# An antibody Fv against a Methanoregula Pcc1-like subunit

The starting design is an antibody Fv that lies across a mostly helical face of its target, the Pcc1-like subunit of the KEOPS complex from an unclassified Methanoregula.

Target sequence: MQIEGTISTTHERAGCVADALRPDNLSSMETRAEGDRVITTISGRQVRSVIATVDDYLMNLAIAEDACSVSPHTAGAGRTRPAGKQEPR

Starting design: VH: EVKLVESGGGLVQPGGSRKLSCAASGFTFSNEAMAWVRQAPGKGPEWVAFITGRSGKEYYADTVTGRFTISRENAKNTLYLEMSSLRSEDTAMYYCARDTFIRRKRIPFDYWGQGTSVTVSS VL: DVVMTQTPLSLPVSLGDQASISCRSSQSLEEGFWSNNLHWYLQKPGQSPKLLIYKVSNRASGVPDRFSGSGSGTDFTLKISRVEAEDLGVYFCSQQFRGRFTFGGGTKLEIK

A model of the two together, with the target as the first chain:
């Protein structure tokens, strides 16, 4: 039995986040950016394996988003936009 | 060059509190995830807590959940571990460590500080 | 939690010998998750651990090519083709699983 799940999350720098994640993806994962979204498909033969992969992916996603963070604007007096959050759909 | 320097250790009584600091330099601290890892004498390392960069998401080992708090001051390039309700089993060398994520590689705990010793004894 | 078991606990060698250190996880790492998130560290006497191998087989910067890592599933191996004095110390494996990090208990590489 093949199980497939899709995770879609919203990020200010979605292209950067997707590029940061893709080299670490397993062969069972595909990651792309569409607009402000990062979309990752995860497949596996057992539910436990897919769930564990999702858990580890979400942690990596948070780390990648921070690596893609932009310094606050001098004119913006710090951050005026909320930081992106990793949420399963 | 990456540099991590822990401080704040020492002798503390059971049930007491202690706050550890880790001063970081040589990299963009706010972009990097950080961790505390401890090592009791003669044993392997034990992960304690992990915090992401600017997003500040916190993760804890079950052995410390509810007693320890990881935090960071990105403007000061400093990582903290607040420890409360300390027990004898918390006695260890405490290291801060970097978990870096750069374009093509995530390199977990690629640099560790020299450690600060915490001894919980009556 | 995943338990990481290392064998042997102590590995006496002569300089120039080959050495092989084993790490076994309590859960299979063969399925389509971050299963290759297994790493090796060396802790020399009086020092903090230093990253040696990450993701099973990738050498960290500055690590000589006499070190190699392999394995899959529950069984992972670190090999040293010719042991040098600077290689002596305690070797730890580690992994990340479901947002948690665990380390093995260590293998001490020491002179016969």
């Amino acid at each position: 039995m093949q199980i497939e799940g899709t995770i879609s999350t919203t990020h200010e720098r979605a292209g950067c986040v997707a590029d940061a994640l893709r080299p670490d993806n397993l062969s069972s994962m595909e990651t792309r950016a569409e607009g402000d979204r990062v979309i990752t498909t995860i497949s596996g033969r057992q539910v436990r394996s897919v769930i564990a992969t999702v858990d580890d992916y979400l942690m990596n996603l948070a780390i990648a988003e921070d690596a893609c963070s932009v310094s606050p604007h001098t004119a913006g007096a710090g951050r005026t936009r909320p930081a992106g959050k990793q949420e399963p759909r | 060059e990456v540099k991590l320097v822990e401080s704040g250790g020492g002798l503390v009584q059971p049930g007491g509190s202690r706050k550890l600091s880790c001063a970081a330099s040589g990299f963009t601290f706010s972009n990097e995830a950080m961790a505390w890892v401890r090592q009791a004498p003669g044993k392997g390392p034990e992960w304690v807590a992990f915090i992401t960069g600017r997003s500040g998401k916190e993760y804890y080992a079950d052995t410390v959940t509810g007693r320890f708090t990881i935090s960071r001051e990105n403007a000061k390039n400093t990582l903290y571990l607040e420890m409360s309700s300390l027990r004898s089993e918390d006695t260890a060398m405490y290291y801060c460590a970097r978990d870096t994520f750069i374009r093509r590689k995530r390199i977990p705990f690629d640099y560790w500080g020299q450690g600060t010793s915490v001894t919980v004894s009556s | 939690d995943v338990v990481m078991t290392q064998t042997p606990l102590s590995l006496p060698v002569s300089l120039g010998d080959q050495a092989s250190i084993s790490c076994r996880s309590s859960q299979s790492l063969e399925e389509g998750f971050w299963s290759n998130n297994l790493h090796w560290y060396l802790q020399k006497p009086g020092q903090s651990p230093k990253l040696l191998i990450y993701k099973v087989s990738n050498r960290a910067s500055g690590v000589p090519d006499r070190f190699s890592g392999s394995g899959s599933g529950t069984d992972f191996t670190l090999k040293i083709s010719r042991v040098e004095a600077e290689d002596l110390g305690v070797y730890f494996c580690s992994q990340q699983f479901r947002g948690r990090f665990t380390f093995g208990g260590g293998t001490k590489l020491e002179i016969k």

Numbering is sequential along each chain. Binder residues carry VH or VL, and unprefixed residues belong to the target. All structures and binding effects here are computed, not measured.

The VL loops sit around Asp24, Ala52, Asp55 and Asp56, while CDR-H2 reaches Asp66 farther along the helix. Between them, aromatic side chains from both domains cover Met59 and Ile63.

## Around the binding face

The first variant changes VH Asn31 to Val and VL Gly32 to Pro. The asparagine grazes Asp66, Ala67 and Ser69, and the glycine backbone hydrogen-bonds to Thr53. The variant is inferior to the starting design by the score. No reliable pose emerges; proline may constrain CDR-L1, but either replacement could be responsible.

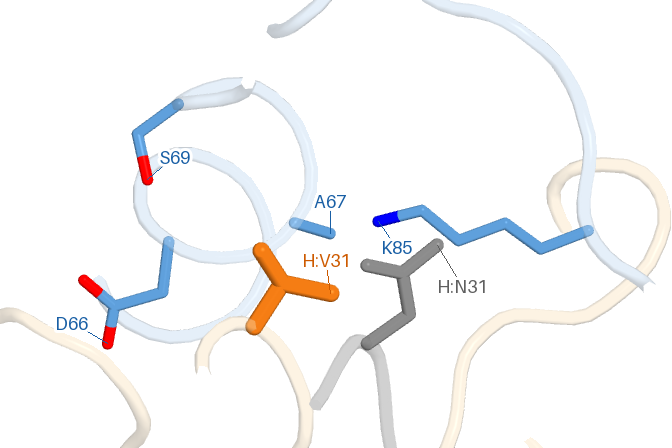
VH Asn31 to Val near Asp66, Ala67 and Ser69, with the old side chain gray, the new one orange and target residues blue. Here and below, any dashes link polar atoms that lie close in one sampled model; the text goes by what most predictions agree on, which may be fewer bonds.

VH Phe101 to Tyr alters a ring resting on Ala20, Ile63 and Ala64. The modelled interaction is essentially unchanged, so the starting design remains the running best. Tyrosine keeps that packing and adds a hydrogen bond to Asn60, which may only repay the cost of taking its hydroxyl out of water.

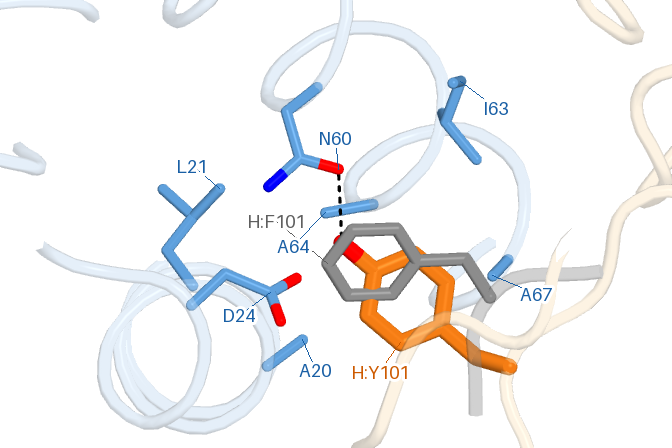
VH Phe101 to Tyr among Ala20, Asn60, Ile63 and Ala64.

VH Phe50 to Tyr comes with VL Phe101 to Ile. Both original rings touch Met59, and the VH ring also meets Ile63. The pair is predicted to destabilize the complex. The pose is uncertain, though an added hydroxyl or a lost ring could disturb this nonpolar patch.

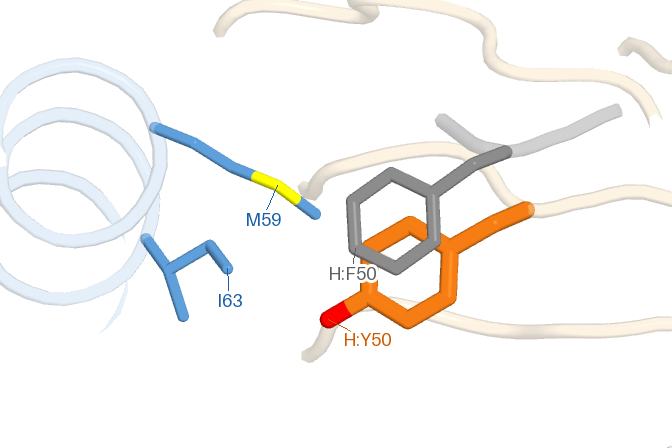
VH Phe50 to Tyr beside Met59 and Ile63.

VH Ser55 to Arg and VL Lys55 to Gly replace, respectively, a hydrogen-bond partner of Asp66 and a salt-bridge partner of Asp24. The result is a predicted loss. The model cannot place this variant confidently, perhaps because two separate polar anchors change at once.

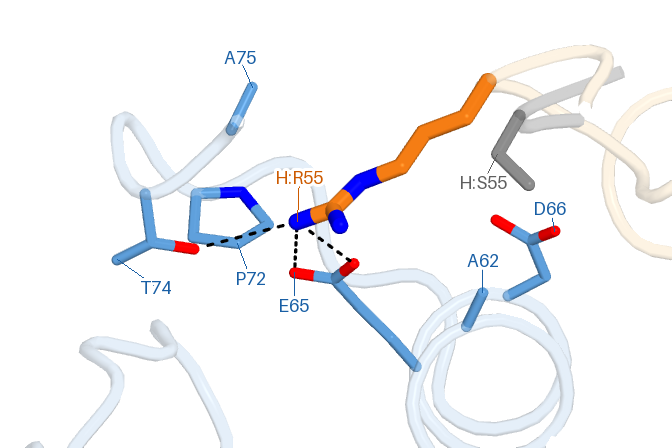
VH Ser55 to Arg near Ala62, Glu65 and Asp66.

## The VL loops around Asp56

VL Phe33 to Tyr adds a hydroxyl to a ring that touches only Ala52. The modelled interaction gets stronger, and this variant becomes the running best. The ring now lies among Asp24, Met29, Thr53, Asp56, Tyr57 and Asn60, and the residue hydrogen-bonds to Asn25, Asn60 and, through backbone, Asp56. VH Arg106 loses its bond to Asn60. The partly polar pocket probably suits a ring that can both pack and hydrogen-bond.

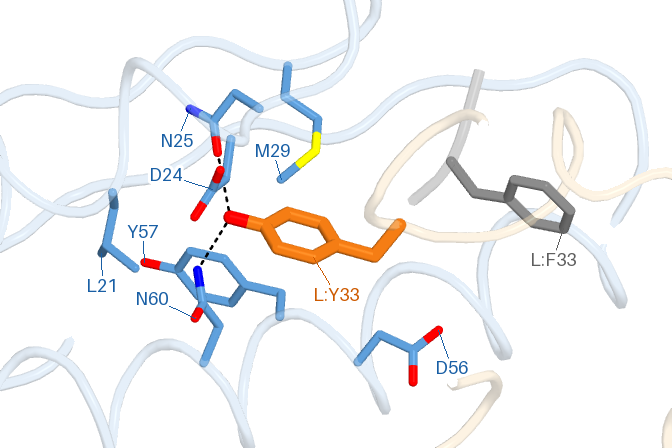
VL Phe33 to Tyr near Asp24, Asn25, Tyr57 and Asn60, with the old binder laid onto the new pose.

The next variant combines VH Arg54 to Ser, at a residue bonded to Asp66 and Ser69, with VL Tyr33 to Arg in that pocket. By the model, it is less likely to bind than the running best. The pose shifts: VH Ser54 bonds to Asp66, while VL Arg33 moves to Leu26, Ser28 and Thr53. VL Trp34 loses packing on Asp56 and Asn60, so vacating the pocket may unsettle the loop.

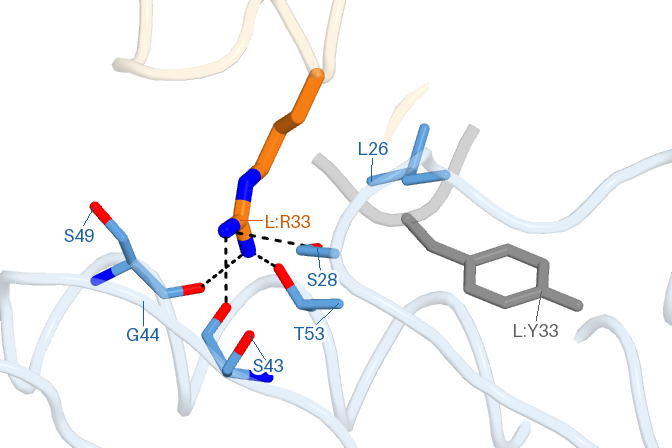
VL Tyr33 to Arg near Leu26, Ser28 and Thr53, with the old binder laid onto the new pose.

VL Gly99 to Thr puts a side chain where only a backbone hydrogen bond reaches Asp56. This is predicted to stabilize the complex and is carried forward. Threonine keeps the bond and adds packing on Met59, apparently outweighing the loss of the salt bridge between VL Arg98 and Asp55.

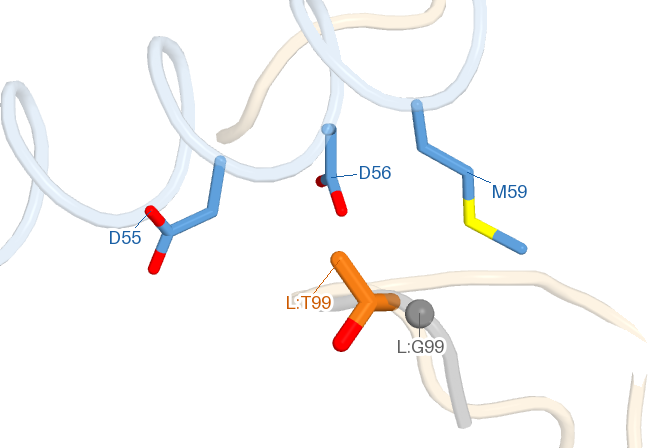
VL Gly99 to Thr beside Asp55, Asp56 and Met59.

## The VH contacts at Asp66 and Asp19

VH Gly53 to Tyr accompanies VH Arg104 to Phe. The glycine backbone bonds to Asp66, and the arginine now packs against Asp19 in a salt bridge. The predicted loss is large. Without a dependable pose the cause stays open, but a ring may crowd the close approach to Asp66, and phenylalanine cannot pair with a carboxylate.

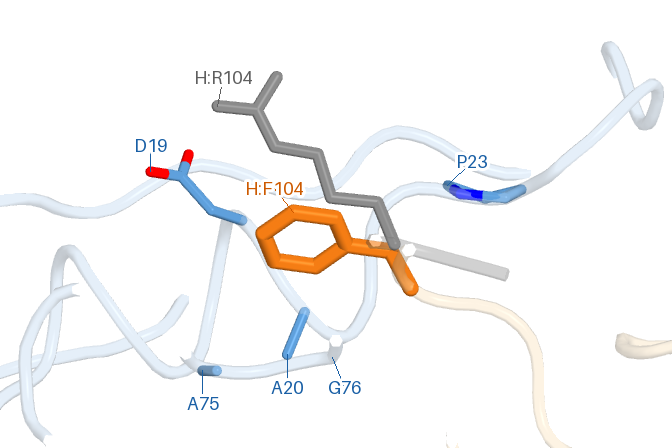
VH Arg104 to Phe near Asp19, Ala20 and Pro23.

VH Arg104 to Lys tests the same Asp19 contact alone. The variant is about level by the score and is not kept. Lysine still packs on Asp19 without forming the salt bridge, which suggests that the bridge itself contributes little.

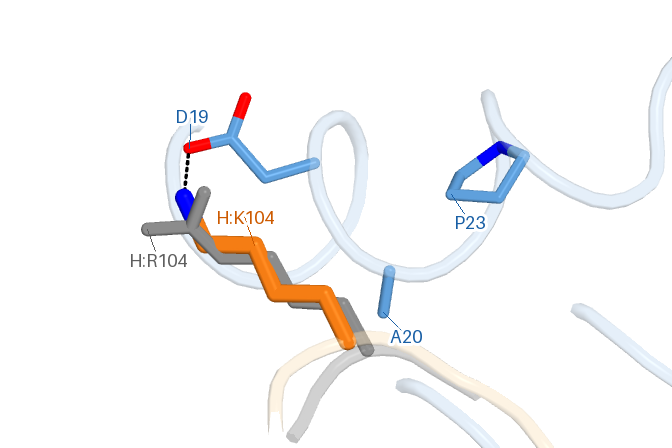
VH Arg104 to Lys near Asp19, Ala20 and Pro23.

VH Ser55 to Thr, at the Asp66 hydrogen bonds, is paired with VL Thr99 to Asn, beside Asp56 and Met59. Together they give a predicted gain and form the new running best. VH Thr55 retains the bonds and adds packing on Glu65 and Asp66, plausibly through its methyl group. VL Asn99 keeps its predecessor's contacts, and the VL Arg98 bridge to Asp55 returns, so the credit cannot be assigned from this variant.

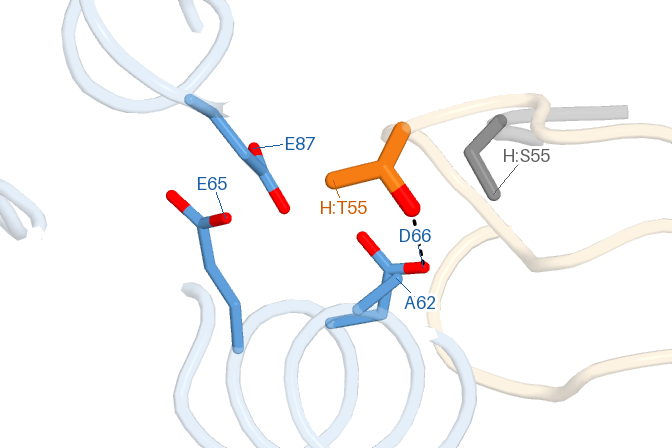
VH Ser55 to Thr beside Ala62, Glu65 and Asp66.

## The Tyr57 pocket and the Met59 patch

VL Tyr33 to Arg, in the pocket by Tyr57 and Asn60, now comes with VL Phe97 to Leu, which replaces a ring on Ala52. The modelled interaction gets much weaker. VL Arg33 reaches only Leu26 and Thr53, VL Leu97 just brushes Asp56, and the Asp55 salt bridge disappears. Both variants with this arginine leave the pocket, pointing to a need for the ring, although neither isolates it.

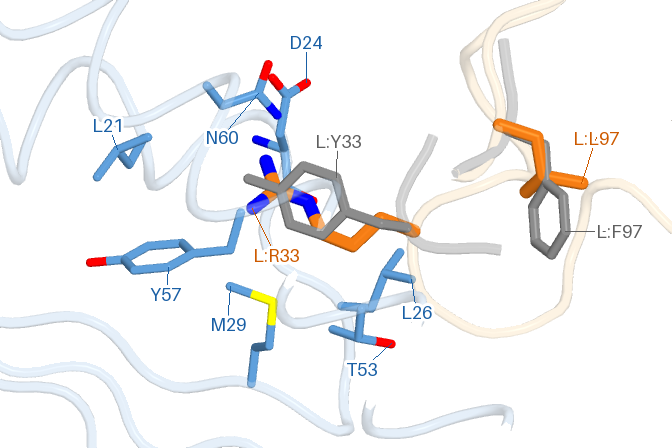
VL Tyr33 to Arg and VL Phe97 to Leu, with Leu26, Thr53, Tyr57 and Asn60.

VL Gln96 to Ile changes a residue in faint contact with Asp56 and Met59, while VL Asn99 to Thr changes one that bonds to the former and packs on the latter. The variant is superior by the score, and both replacements are kept. VL Ile96 packs on Met59, VL Thr99 spans Asp55, Asp56 and Met59, and VL Phe101 regains a contact with Met59. Fuller nonpolar cover of the methionine likely offsets contacts lost by VL Tyr33 and VL Phe97.

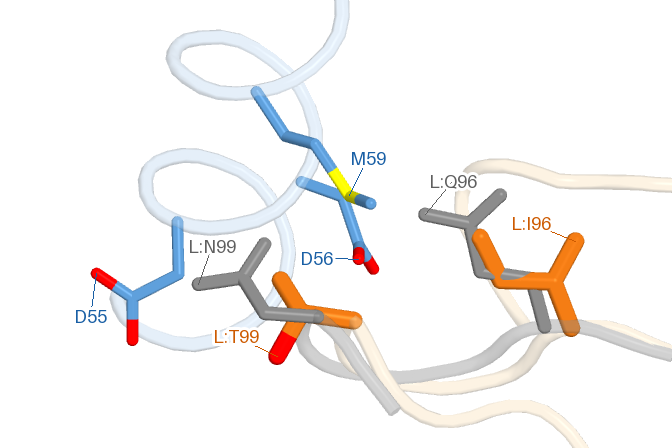
VL Asn99 to Thr and VL Gln96 to Ile around Asp55, Asp56 and Met59.

VL Gly32 to Ser, now at the fringe near Leu26, joins VL Phe101 to Tyr on Met59. The model rates this variant less likely to bind. Both positions keep their contacts, while VH Thr55 loses Glu65 and a few contacts appear elsewhere; these changes offer no clear explanation.

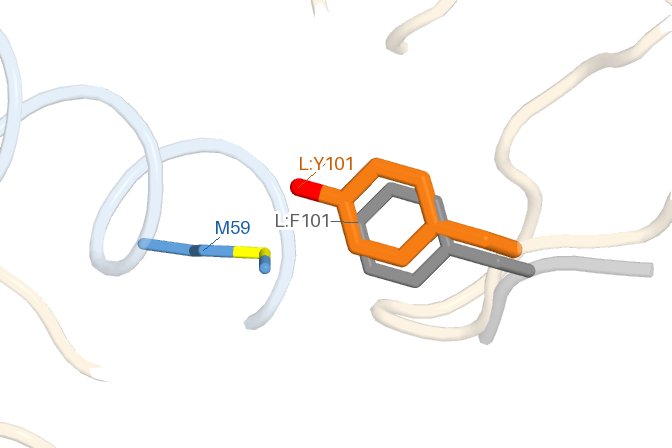
VL Phe101 to Tyr beside Met59.

## CDR-H1 and CDR-H2 along the helix

VH Thr55 to Ser removes the methyl group from the residue lying against Glu65 and Asp66. Predicted binding weakens. Serine preserves the hydrogen bonds to Asp66 but not the packing, and this lone reversal supports a contribution from the methyl.

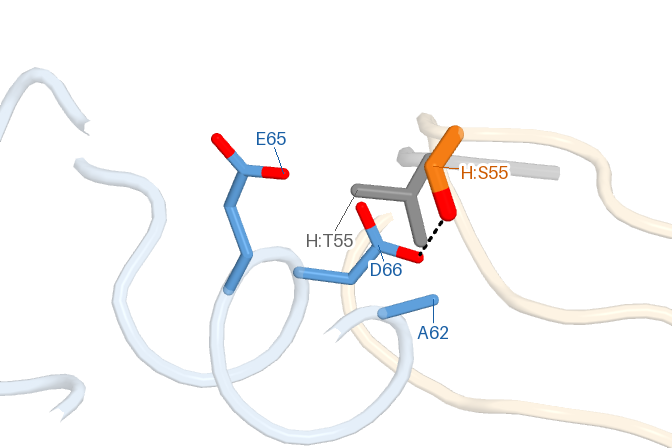
VH Thr55 to Ser beside Ala62, Glu65 and Asp66.

VH Asn31 to Gly deletes a side chain that rests on Asp66. The prediction hardly moves, and the running best stands. Glycine only skims Asp66, Ala67 and Val70, while VH Thr28 gains contact with Val70, so the asparagine seems dispensable.

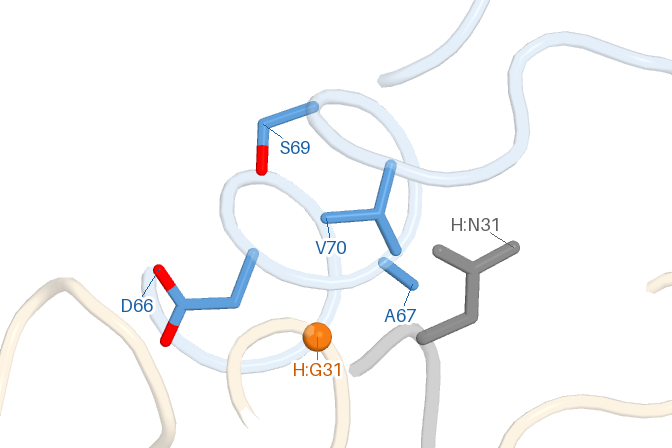
VH Asn31 to Gly near Asp66, Ala67 and Val70.

VH Lys57 to Arg, over Ala62, is combined with VL Phe101 to Tyr, over Met59. They are predicted to destabilize the complex. Both contacts persist and arginine bonds to the Leu58 backbone, but VH Thr55 loses packing on Glu65, as does VL Thr99 on Asp56. The tyrosine recurs in two unfavorable variants, hinting that its hydroxyl is poorly accommodated.

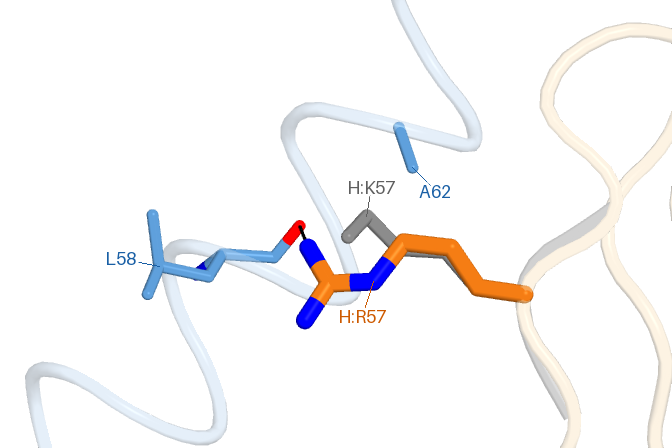
VH Lys57 to Arg near Leu58 and Ala62.

Another variant pairs VH Lys57 to Arg at Ala62 with VH Ile102 to Asp, at a position lacking lasting target contact. There is no appreciable predicted change, and neither is kept. Arginine still rests on Ala62 and aspartate finds no partner, consistent with both being roughly neutral.

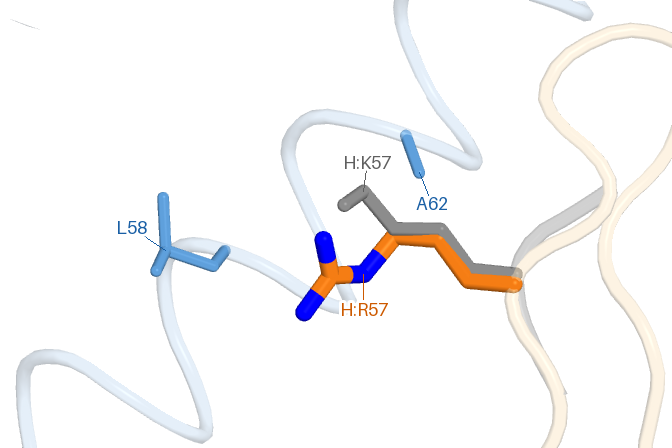
VH Lys57 to Arg, from the variant with VH Asp102, near Leu58 and Ala62.

VH Ser30 to Thr, at a glancing contact with Asp66, also comes with VH Lys57 to Arg over Ala62. This variant is inferior by the score. Threonine makes no stable target contact and arginine keeps Ala62, which leaves the decline largely unexplained.

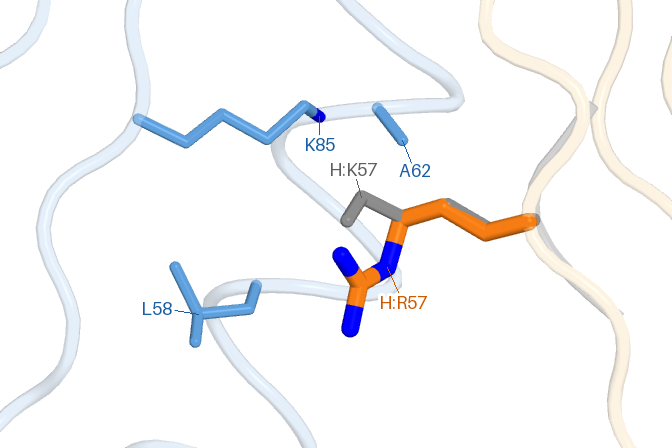
VH Lys57 to Arg, from the variant with VH Thr30, near Leu58 and Ala62.

## The assembled interface

The best design overall carries VH Ser55 to Thr, VL Phe33 to Tyr, VL Gln96 to Ile and VL Gly99 to Thr. It is far superior to the start by the score, with a confidently predicted interface.

Final design: VH: EVKLVESGGGLVQPGGSRKLSCAASGFTFSNEAMAWVRQAPGKGPEWVAFITGRTGKEYYADTVTGRFTISRENAKNTLYLEMSSLRSEDTAMYYCARDTFIRRKRIPFDYWGQGTSVTVSS VL: DVVMTQTPLSLPVSLGDQASISCRSSQSLEEGYWSNNLHWYLQKPGQSPKLLIYKVSNRASGVPDRFSGSGSGTDFTLKISRVEAEDLGVYFCSQIFRTRFTFGGGTKLEIK

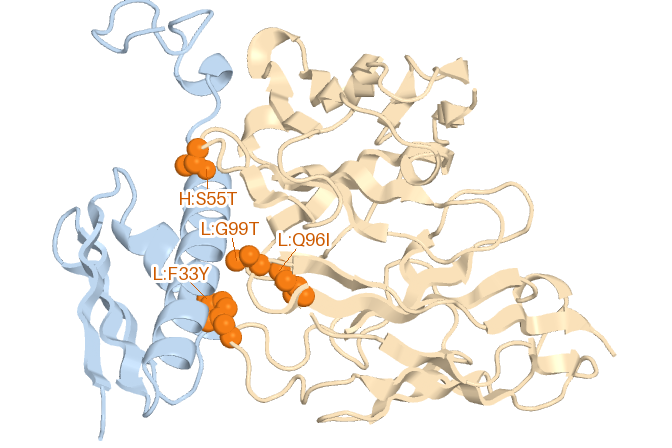
The whole final complex, with the target pale blue, the binder pale orange and side chains that differ from the start as orange spheres.

The predictions favor tyrosine at VL 33, packing near Asp24, Met29 and Tyr57 and hydrogen-bonding to Asn60. They favor largely nonpolar cover for Met59, supplied by VH Phe50, VH Tyr59, VL Trp34, VL Ile96, VL Thr99 and VL Phe101. At Asp56 and Asp66, they favor compact residues that combine hydrogen bonding with packing, as threonine does at VL 99 and VH 55. VH Gly53 and VH Arg54 add backbone bonds to Asp66, though the arginine sits near the like charge of Arg81.

VL Lys55 pairs with Asp24, either arginine or lysine serves at VH 104 beside Asp19, and either phenylalanine or tyrosine at VH 101 over Ala20. The predictions argue against shrinking VH Thr55 to serine. On evidence from paired replacements only, they also discourage arginine at VL 33, bulky residues at VH 53 and VH 55, and changes to VL Gly32, VH Phe50 or VL Phe101.